The target was a STAS domain-containing protein from Streptomyces.

Target sequence: MRRQPPQGPQLAEPSDSRLVIDVKRTPDGSTALLLTGEFDVHTVNSLSDTIVTLIESDTRCLRLDLSGVTWCDNGSLYTLLGLKEAVGAADGYLALSWTGWPVAQAIARNRLWQLLRR

Starting minibinder sequence: MSKFFERLMKDEKLYQEVLEPFRAEFLRRFGKAAEEALKEFSVEEVAVSYWEDSPHAKEVRAFIKSKMSDEDYDKFRYLKGKIIKMYLKIKRR

Predicted complex (target, then binder):
């Protein structure tokens, strides 16, 4: 139940059900990404692939709600910072609408305060 | 593997415009560790390791991790965004 082993031939695509991303269009034209579960080296690709797909579909305003994140590692926060910069370079913005406690602690621990800026 | 990365690996112009700045930044930020990694692995292998969970990709990541502190390795994971940044900039042109 808590683990889903890979099946079939070895695919290069990382997929892990430990992070669920719910995509919702908001009335102001922005897109909300609601993350639930673990945000780490094994699941971060789910977020990056989702963001790239949205940008390629002409979405430019992304808001991340991380309140459902139960655990995050340091490296994934650095990846998130890189994603924020990538979206900005594409004339969009990526902002954290809500961090939740585990993410807030990790931001403070790593002094990644720029993740909290618009 | 994500669709954007599959396209990157099939297009020489995209490869050059995306992976060259990534290579330069990897060397600039991580100096000797990056030099040692690029003696063992191509810049493509380093970049692909962000997206793959194959035994080879794990070997690449483990080698890089062994050449730097845990803090620097966490910062190395920042550079995945540089690849995505350059890709998105090119697609917007």
């Amino acid at each position: 139940m808590r683990r889903q082993p890979p099946q079939g031939p070895q695919l290069a695509e990382p997929s892990d059900s430990r992070l669920v991303i719910d995509v919702k269009r908001t009335p102001d034209g922005s897109t909300a990404l609601l993350l639930t579960g673990e945000f780490d080296v094994h699941t971060v690709n789910s977020l990056s692939d989702t963001i790239v797909t949205l940008i390629e579909s002409d979405t430019r305003c992304l808001r991340l709600d991380l309140s459902g994140v139960t655990w995050c590692d340091n490296g994934s926060l650095y990846t998130l910072l890189g994603l924020k910069e990538a979206v900005g370079a594409a004339d969009g913005y990526l902002a954290l609408s809500w961090t939740g406690w585990p993410v807030a602690q990790a931001i403070a621990r790593n002094r990644l305060w720029q993740l909290l800026r618009r | 593997m994500s669709k954007f990365f599959e396209r990157l690996m099939k297009d020489e112009k995209l490869y050059q415009e995306v992976l060259e700045p990534f290579r330069a930044e990897f060397l600039r930020r991580f100096g000797k560790a990056a030099e040692e990694a690029l003696k063992e692995f191509s810049v493509e292998e380093v970049a692909v390791s962000y997206w793959e969970d194959s035994p080879h990709a794990k070997e690449v990541r483990a080698f890089i991790k062994s050449k730097m502190s845990d803090e620097d390795y966490d910062k190395f994971r920042y550079l995945k965004g540089k690849i995505i940044k350059m890709y998105l900039k090119i697609k917007r042109r």

None of these binders was made or assayed, so every structure and outcome described is a computed prediction.

## Mutant 1: K75R

K75, in helix 6 of the binder, lay against target Y78. With arginine in its place, the mutant scored below the parent, meaning the best design so far, here the starting sequence. It could not be placed reliably on the target, so why another positive side chain fell short was unclear.

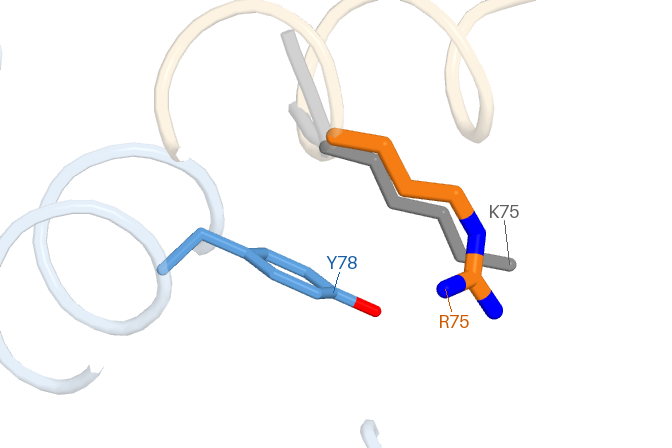
K75R is shown beside target Y78, with the old side chain in gray, the new one in orange and the target residue in blue. Dashes in these pictures mark polar contacts in a single prediction; only those that persist from model to model count as bonds in the text.

## Mutant 2: K80Q

Binder K80, also in helix 6, formed hydrogen bonds to target N45 and S48. The glutamine mutant scored below the parent, and its binding mode was uncertain. Glutamine can still donate hydrogen bonds, so the reach or charge of lysine may have mattered.

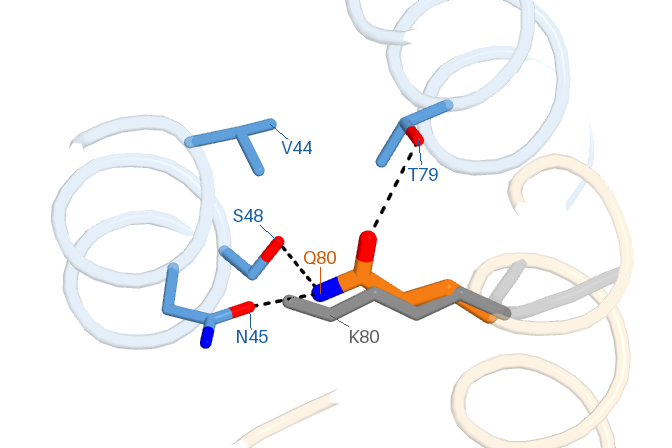
K80Q is shown with target V44, N45, S48 and T79.

## Mutant 3: K89W

Toward the end of helix 6, binder K89 rested on target A89. Substituting tryptophan put the score below the parent's and gave no dependable picture of the complex. A bulky ring may have had little to gain from so small a partner.

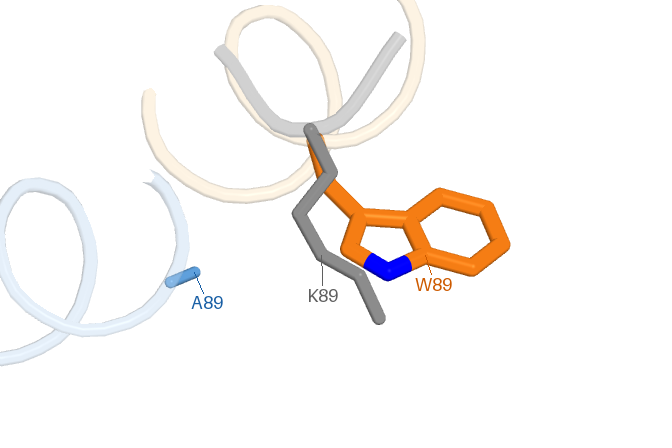
K89W is shown next to target A89.

## Mutant 4: K80H

Histidine replaced binder K80, the hydrogen-bond partner of target N45 and S48. This mutant scored below the parent, with contacts too uncertain to assign. Like glutamine, histidine is shorter than lysine and largely uncharged, which again suggested a preference for a long, positive side chain.

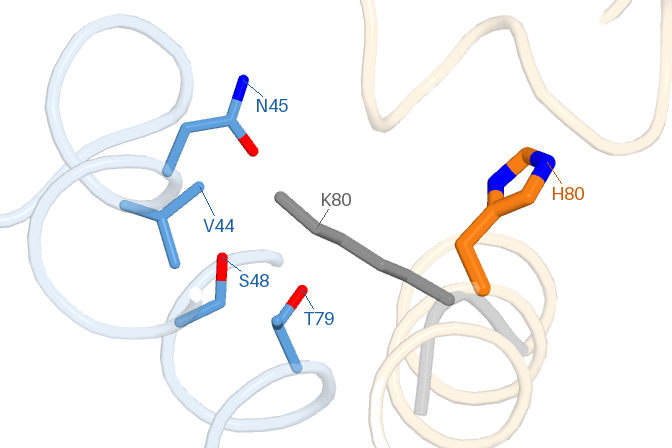
K80H is laid onto the parent's pose, with target V44, N45, S48 and T79.

## Mutant 5: G81L

Binder G81, in helix 6, only grazed target G82, L83 and A86. The leucine mutant scored below the parent. No reliable complex emerged, but glycine lets helices approach closely, and a side chain here may have held them apart.

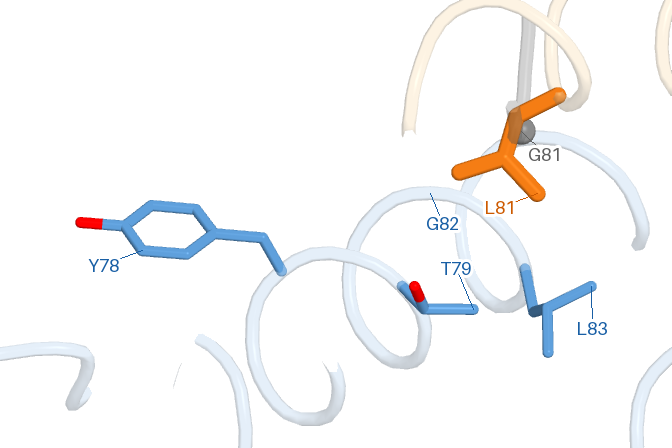
G81L is shown with target Y78, T79, G82 and L83.

## Mutant 6: Y87H

Y87 in binder helix 6 packed against target E56 and formed a hydrogen bond with it. With histidine there, the design scored below the parent and its placement was doubtful. The smaller ring perhaps could not span the distance that the tyrosine hydroxyl had covered.

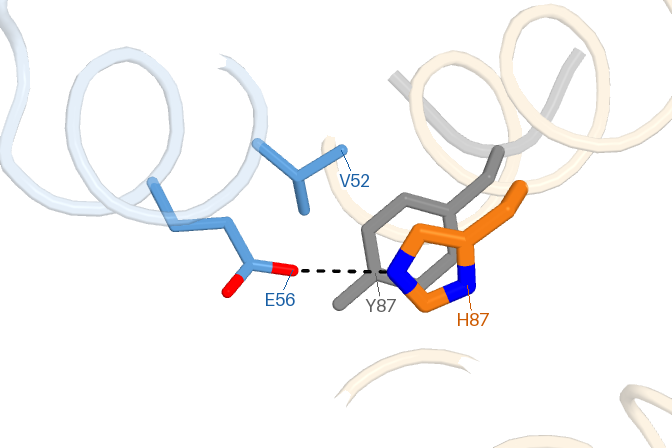
Y87H is shown with target V52 and E56.

## Mutant 7: I84E

Binder I84, in helix 6, made a nonpolar contact with target A86. Changing it to glutamate gave a score below the parent's. The new contacts were unresolved, although the cost of burying a carboxylate against a nonpolar surface was a plausible cause.

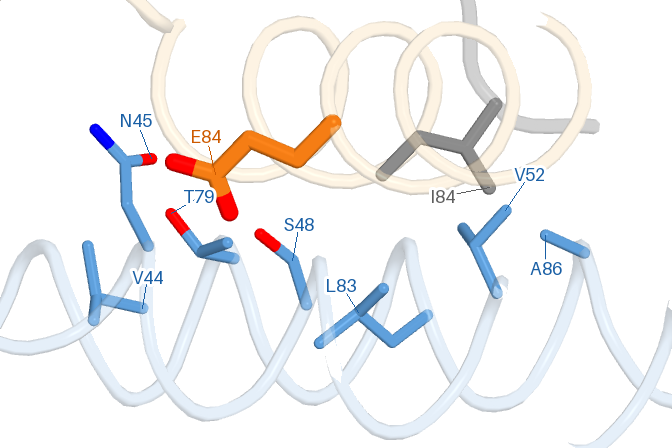
I84E is laid onto the parent's pose, with target V44, N45, S48, V52, T79, L83 and A86.

## Mutant 8: Y50N

Y50, in binder helix 4, used its backbone to hydrogen-bond to target N45. The asparagine mutant scored below the parent and had no well-defined position on the target. Since the bond did not involve the side chain, the effect may have been indirect: a small polar residue might have supported helix 4 less well.

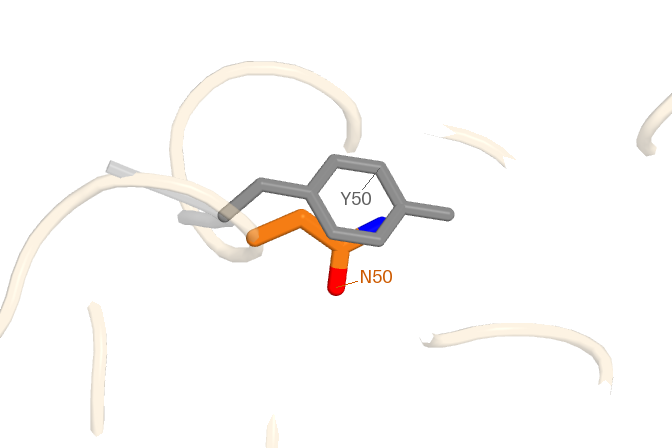
Y50N is laid onto the parent's pose, with no target residue near enough to draw.

## Mutant 9: I84V

Valine shortened binder I84, which touched target A86, by one carbon. The resulting design scored below the parent. Its arrangement on the target was uncertain, but this particular parent may have depended on the extra packing that isoleucine supplied.

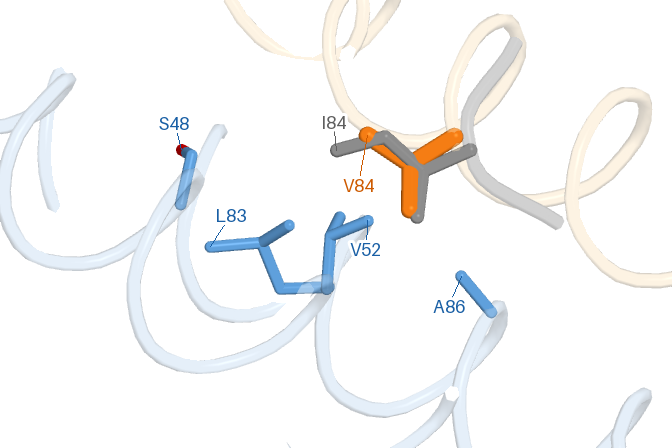
I84V is shown with target S48, V52, L83 and A86.

## Mutant 10: G81S

Serine replaced binder G81, which lay at the edge of contact with target G82, L83 and A86. The score fell below the parent's, and no trustworthy complex was obtained. That both a small polar residue and a larger nonpolar one lost ground suggested a lack of room at this position.

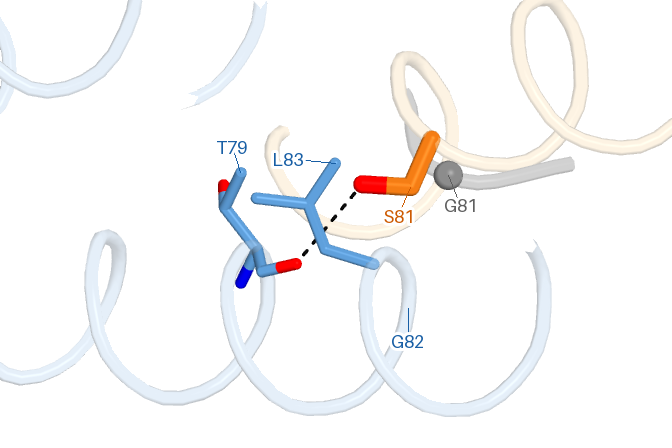
G81S is shown with target T79, G82 and L83.

## Mutant 11: R92W

Binder R92, at the end of helix 6, packed against target A90 and D91, with a hydrogen bond to the A90 backbone and a salt bridge to D91. It also sat near the like charge of target R60. The tryptophan mutant scored below the parent. Its contacts could not be established, but losing the polar bonds probably outweighed any relief from repulsion.

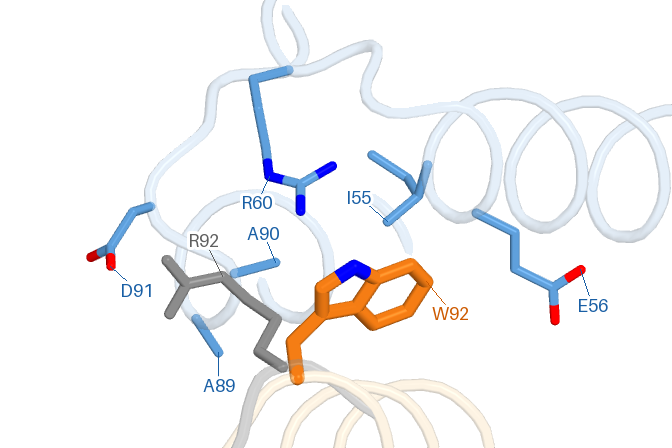
R92W is shown with target I55, E56, R60, A89, A90 and D91.

## Mutant 12: R77F

R77 in binder helix 6 lay against target V41 and G75. It also made a salt bridge with target D73, a hydrogen bond to S76 and, through its own backbone, another to T79. With phenylalanine here, the mutant scored far above the parent and became the new parent.

F77 gave up the bonds to target D73 and S76 but kept the other contacts. Nearby, binder K80 gained a hydrogen bond to the backbone of target V41 and packing against T79. Binder Y50 lost its bond to target N45, while binder D74 and Y87 stopped packing against target G75 and E56, respectively. The nonpolar patch at target V41 and G75 probably suited an aromatic ring better than a charged group, which must shed water to be buried.

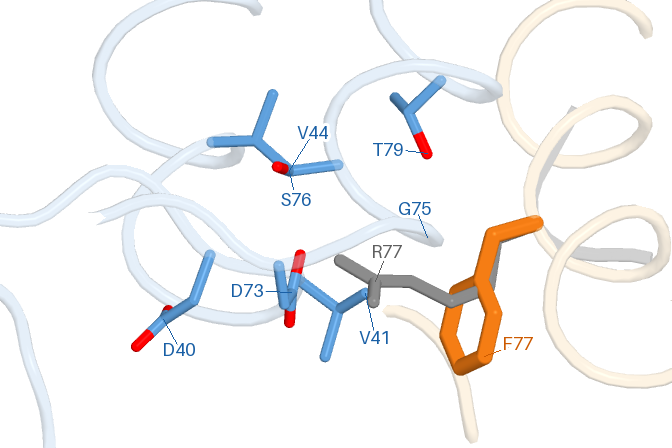
R77F is shown with target D40, V41, V44, D73, G75, S76 and T79.

## Mutant 13: E52S

Binder E52, in the loop after helix 4, had no consistent contact with the target. Serine there lifted the score far above that of the R77F parent, and the substitution was carried forward. S52 made no consistent contact either, so the contacts did not explain the gain. A change in loop shape or the removal of a negative charge may have contributed.

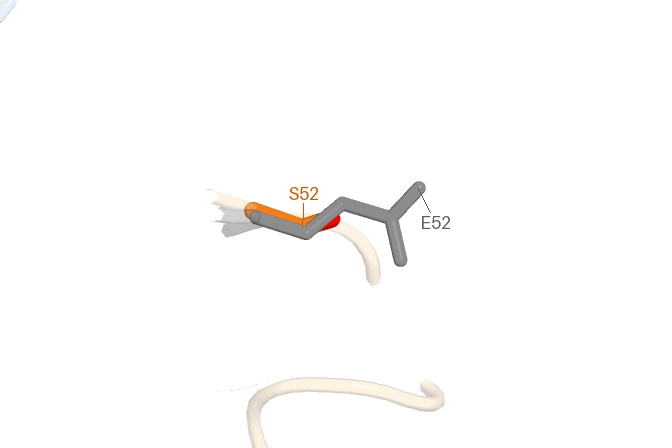
E52S is shown with no target residue close enough to draw.

## Mutant 14: W51T

In the parent carrying R77F and E52S, W51 of binder helix 4 leaned on target N45. The threonine mutant scored far below this parent and was set aside. T51 still touched N45, but in binder helix 1, K3 and F4 lost their backbone hydrogen bonds to target D49, and F4 lost contact with target V52. The large ring may therefore have helped position helix 1.

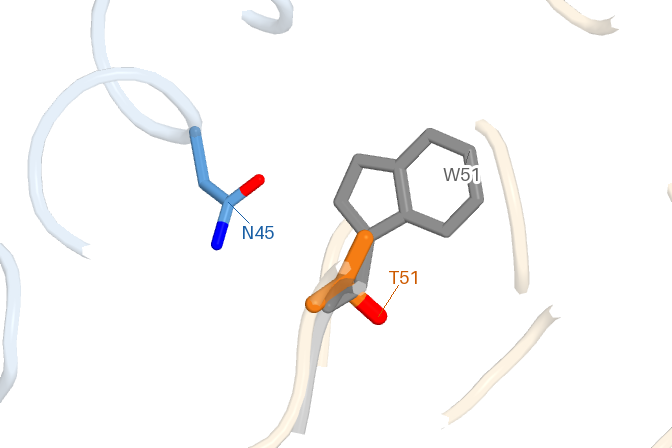
W51T is shown with target N45, the parent binder being laid onto the new pose.

## Mutant 15: I84V

In the same parent, binder I84 packed against target L83. Replacing it with valine gave a score above the parent's, and the substitution was kept. V84 touched both target L83 and A86, while binder S2 gained packing against target N45 and binder W51 against target S48.

The same substitution had scored below the starting design in mutant 9. With F77 and S52 present, the smaller side chain may have let the binder settle closer. The value of a substitution thus depended on the sequence around it.

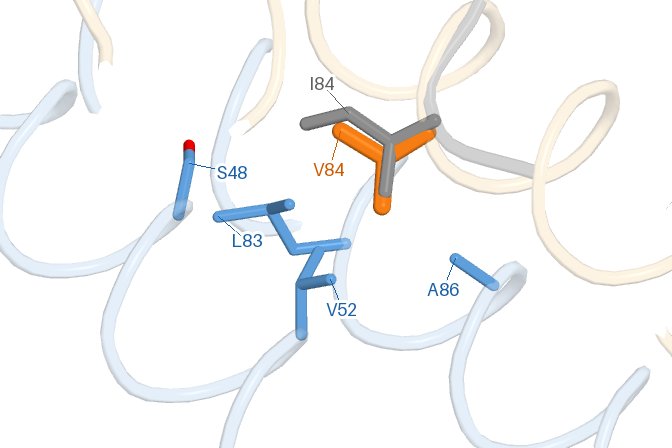
I84V is shown among target S48, V52, L83 and A86.

## Mutant 16: F4H

F4, in binder helix 1, rested on target V52 and bonded through its backbone to target D49. Histidine sent the score far below that of the parent, which now included V84. H4 still touched V52 and hydrogen-bonded to D49, but binder S2 lost contact with target N45, and binder K85 lost its salt bridge to target E85. A more polar ring was probably a poorer match for valine and may have shifted the binder as a whole.

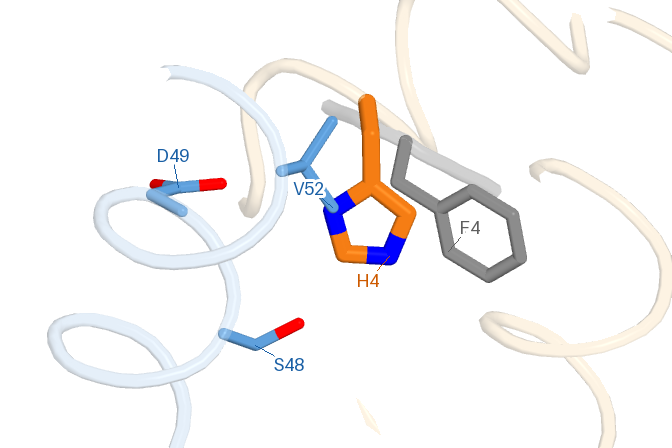
F4H is shown with target S48, D49 and V52.

## Mutant 17: Y50L

Binder Y50 by now only brushed target V41 and N45. The leucine mutant scored about level with the parent, which was retained. L50 had no lasting target contact. Binder D53 exchanged its hydrogen bond to target H42 for packing, and binder F4 gained packing against target D49, while binder K80 and K85 lost packing against target V44 and E85, respectively. These shifts may have balanced out. Leucine perhaps supported helix 4 where asparagine had not, although the two were tried in different parents.

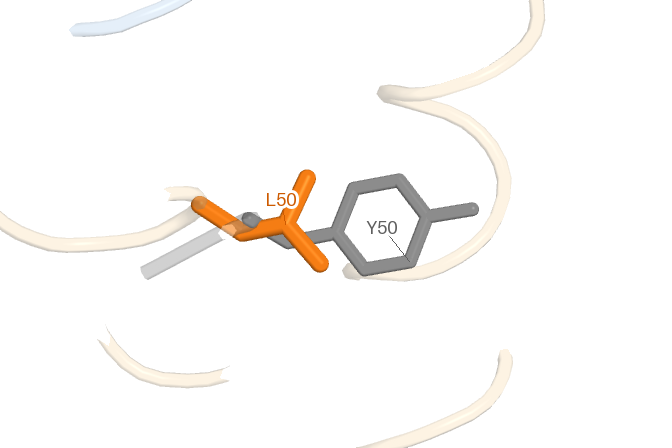
Y50L is shown with no target residue within drawing range.

## The best design

The best design was mutant 15, which combined E52S, R77F and I84V. It scored far above the start, and its interface was predicted with confidence.

Final sequence: MSKFFERLMKDEKLYQEVLEPFRAEFLRRFGKAAEEALKEFSVEEVAVSYWSDSPHAKEVRAFIKSKMSDEDYDKFFYLKGKIVKMYLKIKRR

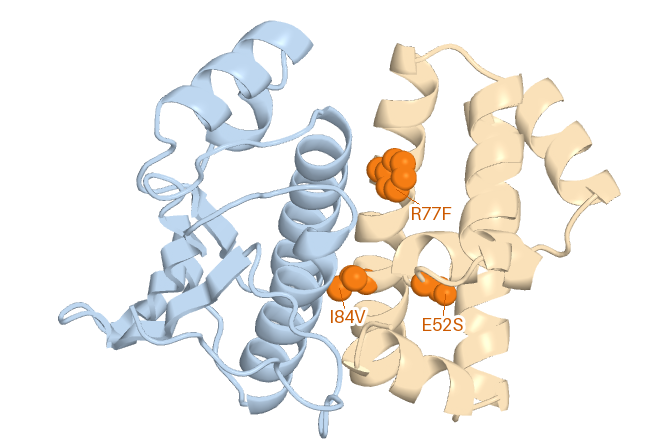
The whole final complex is shown with the target in pale blue, the binder in pale orange and the side chains that differ from the start as orange spheres.

## What the target wants from a binder

The predictions favored an interface carried by binder helix 6, with a nonpolar core: aromatic F77 on target V41 and G75, compact V84 on target L83 and A86, and L88 on target I55 and A86. Binder Y78 spread over target Y78, L81, G82 and E85, and glycine was preferred at binder position 81. Around this core, long polar side chains were favored, with binder K80 reaching target N45 and the V41 backbone, binder Y87 and R7 reaching target E56, and binder K85 and R92 pairing with target E85 and D91.

Outside helix 6, the predictions favored large aromatic rings at binder positions 4 and 51, against target V52 and N45, and serine over glutamate at binder position 52. They disfavored polar replacements for those rings. At least in the starting design, they also disfavored a side chain at binder position 81, glutamate at 84, asparagine at 50, shorter residues at 80 or 87, arginine at 75, and tryptophan at 89 or 92.